The target is a bacterial methylated-DNA--[protein]-cysteine S-methyltransferase: MKKPLHDSTIRILAAIKAVPRGRVSCYRDIAFAAGMPNGARQVARILHSMSEGEKLPWHRIIRADGHIALPEGGGREIQISLLRAEGVKVSKAGVVDLGRYGTGASGQKAT

The starting design is an 88-residue helical minibinder: MSALERFRVKLVARRELVKELLERDLSDADREVAENMRNFVRNALKRVDRLIAEGRPLTDAEKKFIETANMMAFAIDDFRELALARLQ

The site combines the target's nonpolar W58, I78 and L82 with a glycine loop, G73 to G75, and polar residues such as S51, E52 and K55. At the start, the binder's third helix lies across W58, its second meets I78, and its first forms salt bridges with E52. All structures and outcomes here are computed predictions, and none comes from an experiment.

The first variant carries F74R, in the binder's third helix, and comes out ahead of the start in the prediction. Phenylalanine lies against the target's S51, E52 and W58, whereas arginine meets E52 and K55. The pose shifts: the binder's R14 loses its salt bridge to the target's E52, its D77 escapes that same negative charge, and its N36 gains a hydrogen bond to the backbone of target E77. The benefit may come from this repositioning. The variant becomes the running best.

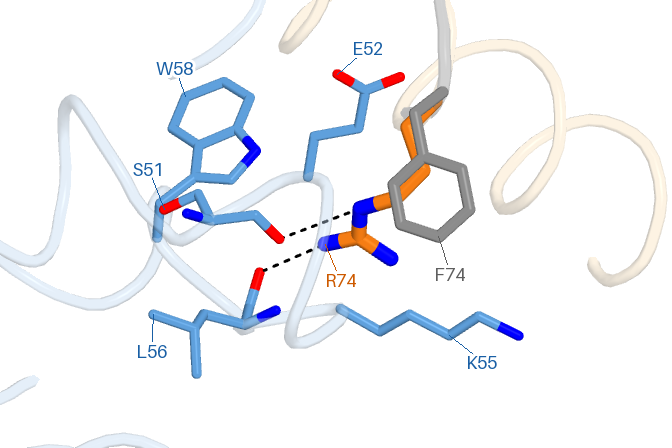
F74R, with the old binder laid onto the new pose, the old side chain gray, the new one orange, and target S51, E52, K55 and W58 blue. Each close-up shows one of several predicted models, with close polar atoms joined by dashes; the text follows the consensus of the predictions, so the two can differ.

Combining F40Y with R74S brings a predicted gain, and both are carried forward. In the second helix, tyrosine keeps the ring's contacts with the target's G74 and I78 and adds G75; glycines leave backbone exposed for a flat ring to cover. Serine still touches target E52, while target K55 now forms a salt bridge with the binder's D78. Either substitution could be responsible.

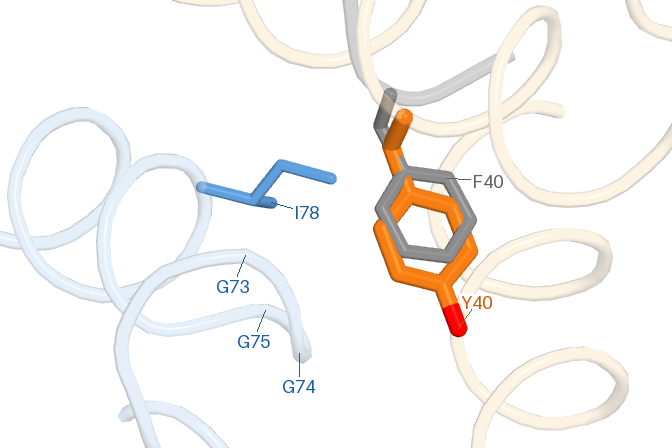
F40Y beside the target's G73, G74, G75 and I78.

With A75M and R86Q, both in the third helix, the prediction is essentially unchanged. Methionine extends beyond alanine's contact with target W58 to reach H59 and L82, and glutamine removes a positive charge near target R21. These apparently useful changes yield no net advantage, and the running best stays.

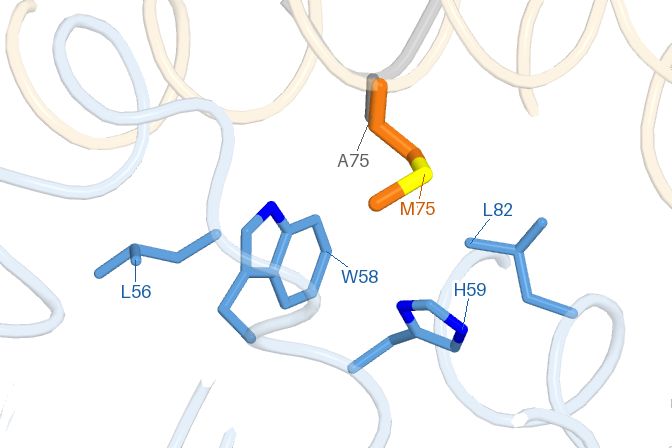
A75M with the target's W58, H59 and L82.

Pairing E32G with R86Q gives a large predicted loss. Glycine nearly abandons glutamate's contact with target S81, glutamine finds no steady partner, and the binder's A29, V33 and N36 lose contacts along the second helix. Glycine's flexibility may loosen that helix, although E32G is not tested alone.

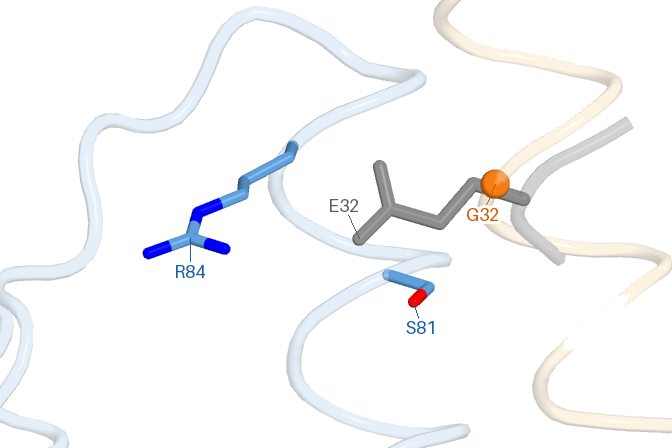
E32G near the target's S81 and R84.

The variant with M71L and A75L comes out behind in the prediction. In the third helix, L71 keeps target W58 but leaves S51, while L75 adds target L82 to its contact with W58. The binder's N70 and S74 both part from target E52. Two branched side chains a turn apart may fit awkwardly around the same tryptophan.

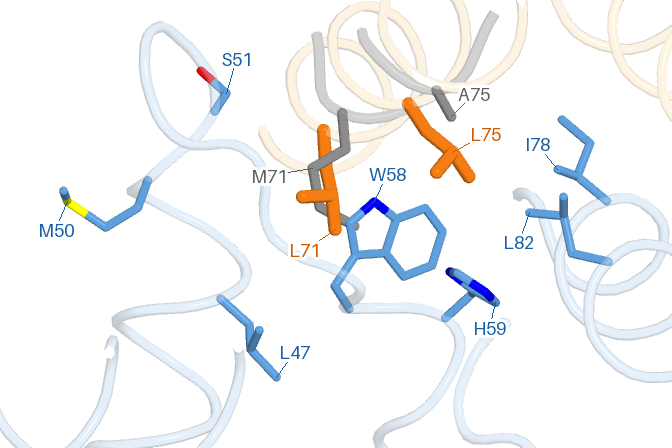
M71L and A75L among target residues including S51, W58 and L82.

On its own, M71L is level with the running best in the prediction and is not kept. Leucine retains methionine's contacts with target S51 and W58 and adds E52, though the binder's A75 leaves W58. This suggests that the preceding loss comes from A75L or from the combination.

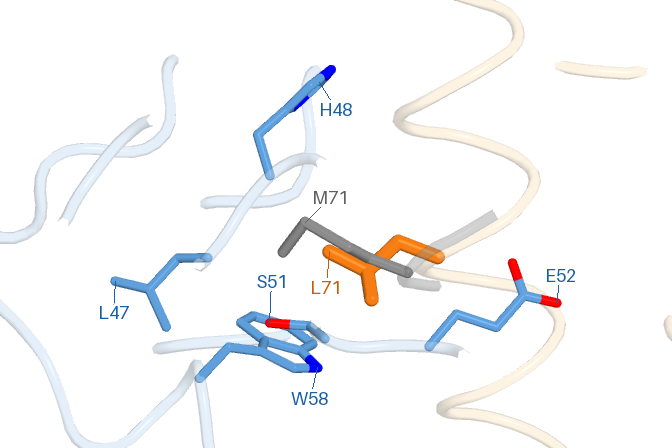
M71L facing the target's S51, E52 and W58.

E67G, earlier in the third helix, produces a predicted loss. Both residues only graze target H48, yet the interface rearranges. The binder's R14 and M71 gain interactions, while its A29 and E32 lose contacts and N36 gives up its hydrogen bond to the backbone of target E77. Glutamate may matter here for supporting the helix more than for touching the target.

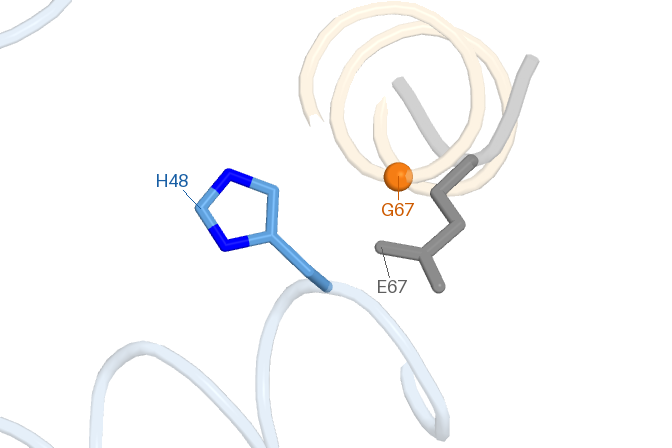
E67G next to the target's H48.

M71W with D78Y falls far behind in the prediction. In the running best, methionine rests against target S51 and W58, and aspartate forms a salt bridge with target K55. The variant cannot be placed reliably on the target, so crowding by the rings and loss of the charge pair are only plausible explanations.

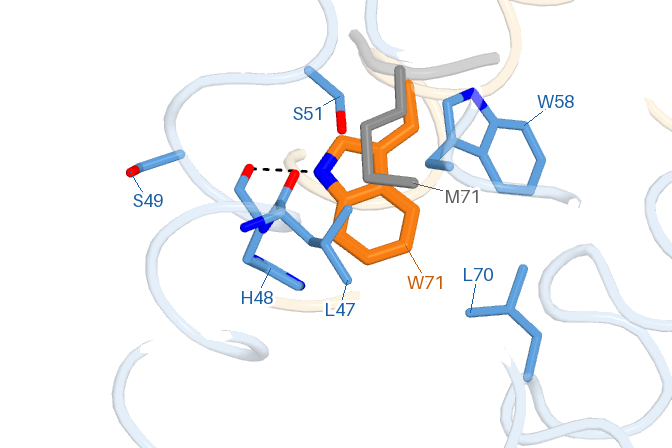
M71W with the target's L47, H48, S51 and W58.

For V33T with M72S, the predicted loss is large. Valine ordinarily meets target S81 and L82, and methionine spans target W58, G75 and I78. Both substitutions trade nonpolar surface for a hydroxyl, which probably suits this patch poorly, but no dependable binding geometry emerges to show the effect of either.

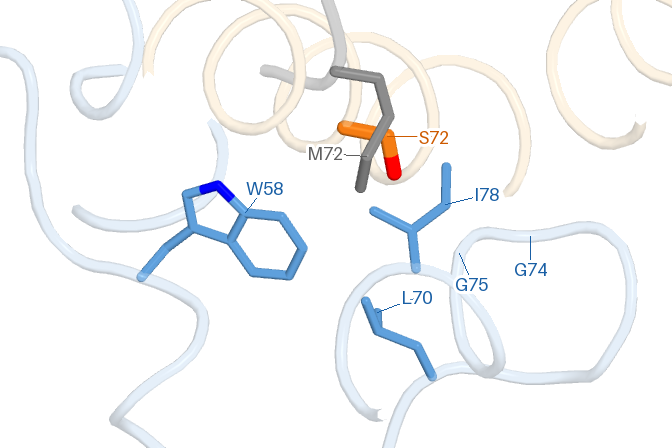
M72S with the target's W58, G75 and I78.

Y40H alone comes out far behind in the prediction. Tyrosine covers the target's G74, G75 and I78; with histidine, the binder's placement becomes uncertain. Since phenylalanine also makes contact here, the likely requirement is a broad, mostly nonpolar ring, which the smaller and more polar imidazole does not supply.

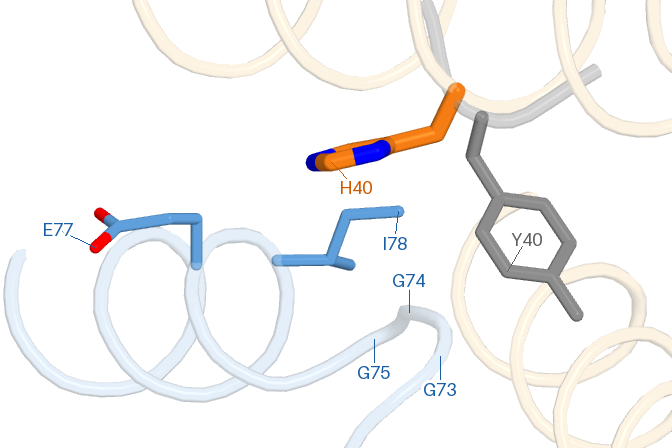
Y40H beside the target's G74, G75 and I78.

Together, N36Y and A75Y cause a large predicted loss. In the second helix, asparagine lies against target E77 and I78 and hydrogen-bonds to S81 and the E77 backbone, while in the third, alanine sits against target W58. Tyrosine cannot reproduce the amide's geometry and may be too bulky at either position, though there is no trustworthy pose to confirm this.

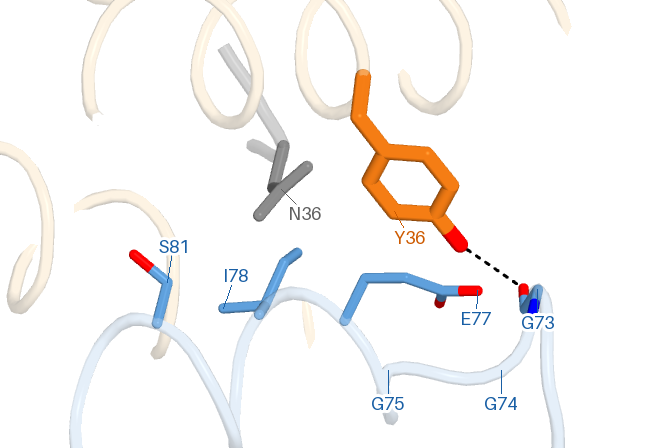
N36Y with the target's E77, I78 and S81.

F79H, in the third helix, yields a predicted gain and joins the running best. Histidine, like phenylalanine before it, only brushes the target's L82. The contacts do not explain the improvement.

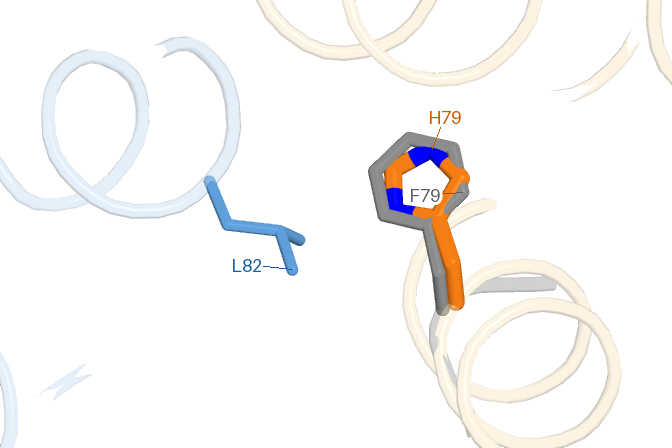
F79H near the target's L82.

V33I with S74G makes no appreciable difference to the prediction, and neither is retained. Isoleucine meets target S81 and L82 just as valine does. Glycine largely withdraws from target E52, and the binder's K10 loses its salt bridge there, while its R86 moves away from the like charge of target R21. These effects may offset one another.

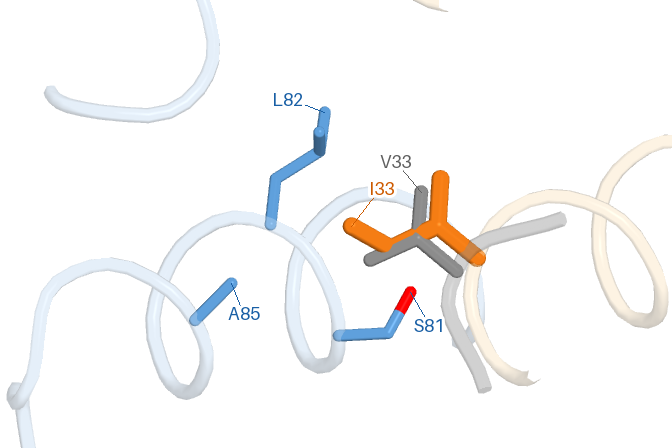
V33I facing the target's S81, L82 and A85.

The combination of M71L and S74Y comes out ahead in the prediction and becomes the running best. Leucine keeps target W58 and releases H48. Where serine reaches only target E52, tyrosine spreads over S51, E52 and W58. That coverage may outweigh the loss of the binder's K10 salt bridge and the return of its D77 toward target E52. M71L is neutral in an earlier background, which points toward tyrosine without isolating it. Phenylalanine has the same partners in the starting design yet trails arginine, so the hydroxyl or the changed surroundings probably matter too.

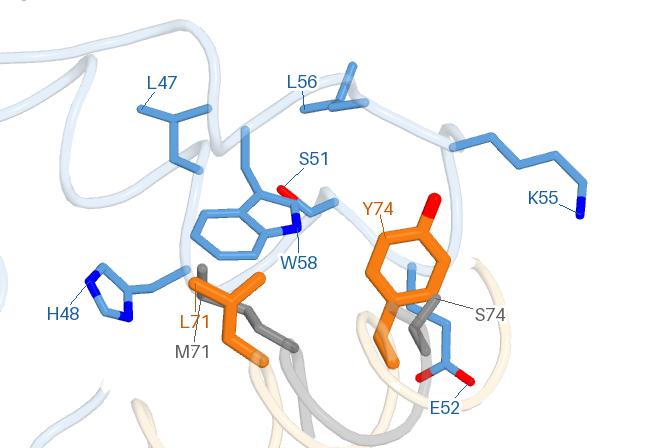
M71L and S74Y with the target's H48, S51, E52 and W58.

A predicted loss follows from M72Q. Glutamine, similar in length to methionine, preserves the contacts with target W58 and I78. The likely cost is chemical: an amide between nonpolar side chains sheds water without a good hydrogen bond in return.

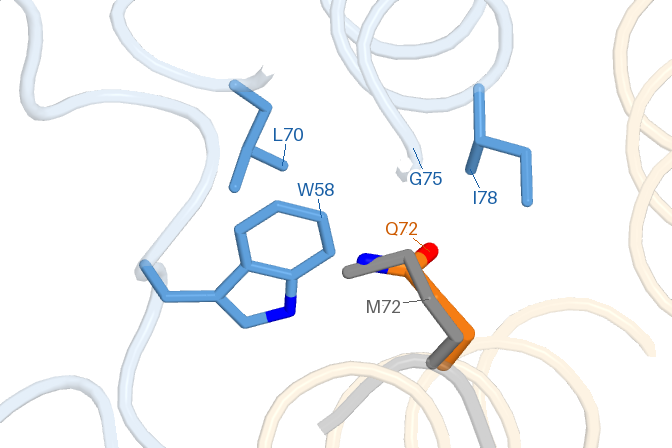
M72Q with the target's W58, L70, G75 and I78.

The variant carrying N36H and A75Y lands far behind in the prediction. Histidine still touches target E77 and I78 but lacks asparagine's hydrogen bonds. Tyrosine reaches only target W58, as alanine does, and the binder's Y74 loses its own contact with that ring. Both missing hydrogen bonds and crowding could contribute; because each substitution of N36 comes with A75Y, their effects cannot be separated.

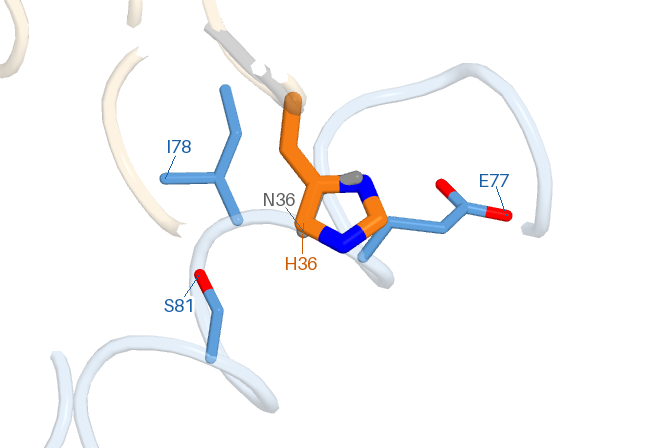
N36H beside the target's E77, I78 and S81.

T68S with Y74I leads to a large predicted loss. Threonine, in the third helix, only skims target H48, L70 and G74, and serine skims G74 alone. Isoleucine keeps target S51 and E52 but misses W58, and the binder's E32 and N36 also lose interactions, including the hydrogen bond to the backbone of target E77. The pair appears to disturb the seating of both helices.

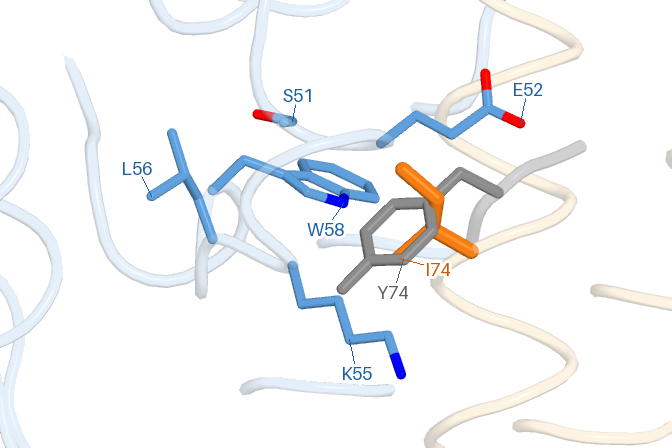
Y74I with the target's S51, E52 and W58.

V33I combined with Y74S comes out behind in the prediction. Isoleucine again preserves valine's contacts, whereas serine retains only target E52, and the binder's A75 slips off target W58. A new salt bridge from the binder's E32 to target R84 does not make up the difference. Removal of the ring is the likelier cause, though it is not isolated.

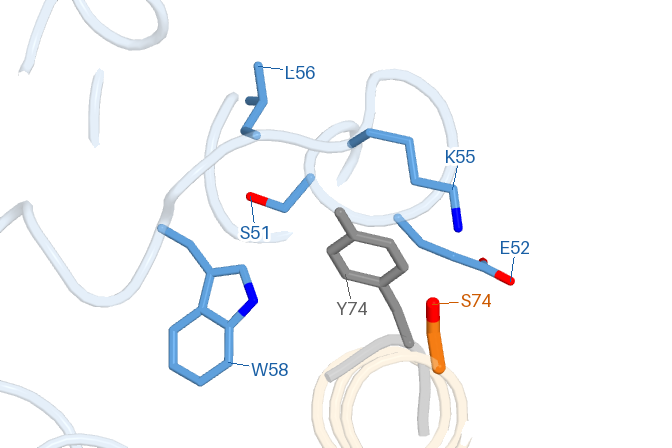
Y74S near the target's S51, E52 and W58.

Y74H by itself gives a predicted loss. Histidine touches target E52 and hydrogen-bonds to it, but gives up tyrosine's contacts with S51 and W58, and the binder's A75 also leaves W58. In this background, broad coverage seems to be worth more than the added hydrogen bond.

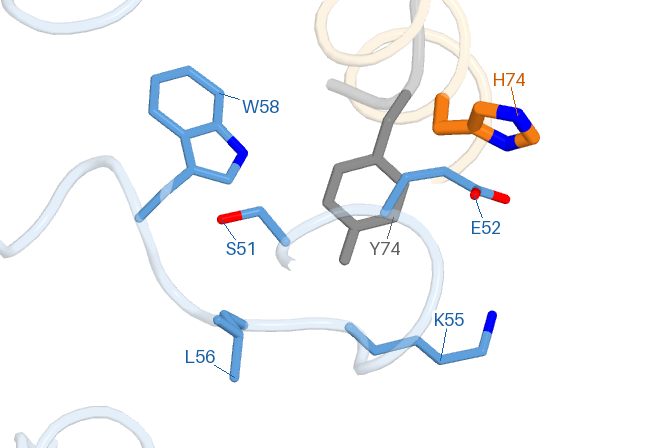
Y74H facing the target's S51, E52 and W58.

The best design overall is the variant that introduces M71L and S74Y together. It differs from the start by F40Y, M71L, F74Y and F79H, and comes out far ahead of it in the prediction, with a confidently modelled interface: MSALERFRVKLVARRELVKELLERDLSDADREVAENMRNYVRNALKRVDRLIAEGRPLTDAEKKFIETANLMAYAIDDHRELALARLQ

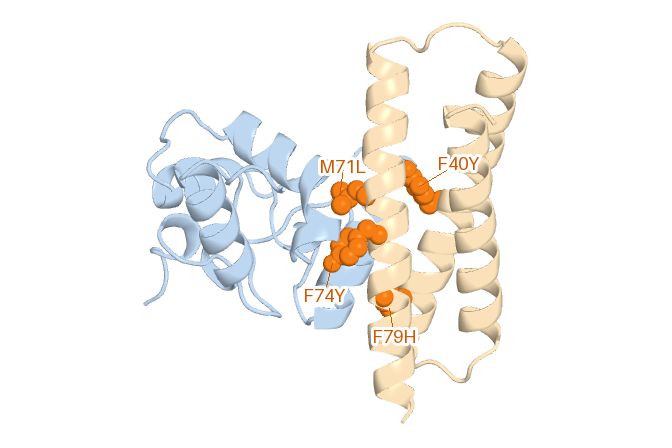
The final complex, with the target pale blue, the binder pale orange, and side chains that differ from the start as orange spheres.

Against this target, the predictions favor a binder that engages through its second and third helices. On the second, they favor tyrosine at 40 over the target's glycine loop and I78, and asparagine at 36 to hydrogen-bond with target S81 and the E77 backbone. Nonpolar residues at binder positions 33 and 37 meet target L82 and I78, respectively.

On the third helix, the preferred arrangement surrounds the target's W58 with leucine or methionine at 71, methionine at 72, tyrosine at 74 and alanine at 75, where methionine is tolerated alongside R86Q. Histidine is favored at binder position 79, for reasons the contacts leave open.

The predictions disfavor histidine in place of the tyrosines at binder positions 40 and 74, a polar side chain at 72, and glycine at 67. On the less certain evidence of paired substitutions, they also disfavor glycine at 32, rings at 36, leucine or tyrosine at 75, and bulky aromatics at 71 and 78 together. The best design still places like charges near the target's E52 and R21, which suggests that close fit around W58, I78 and the glycine loop matters more than ideal charge pairing.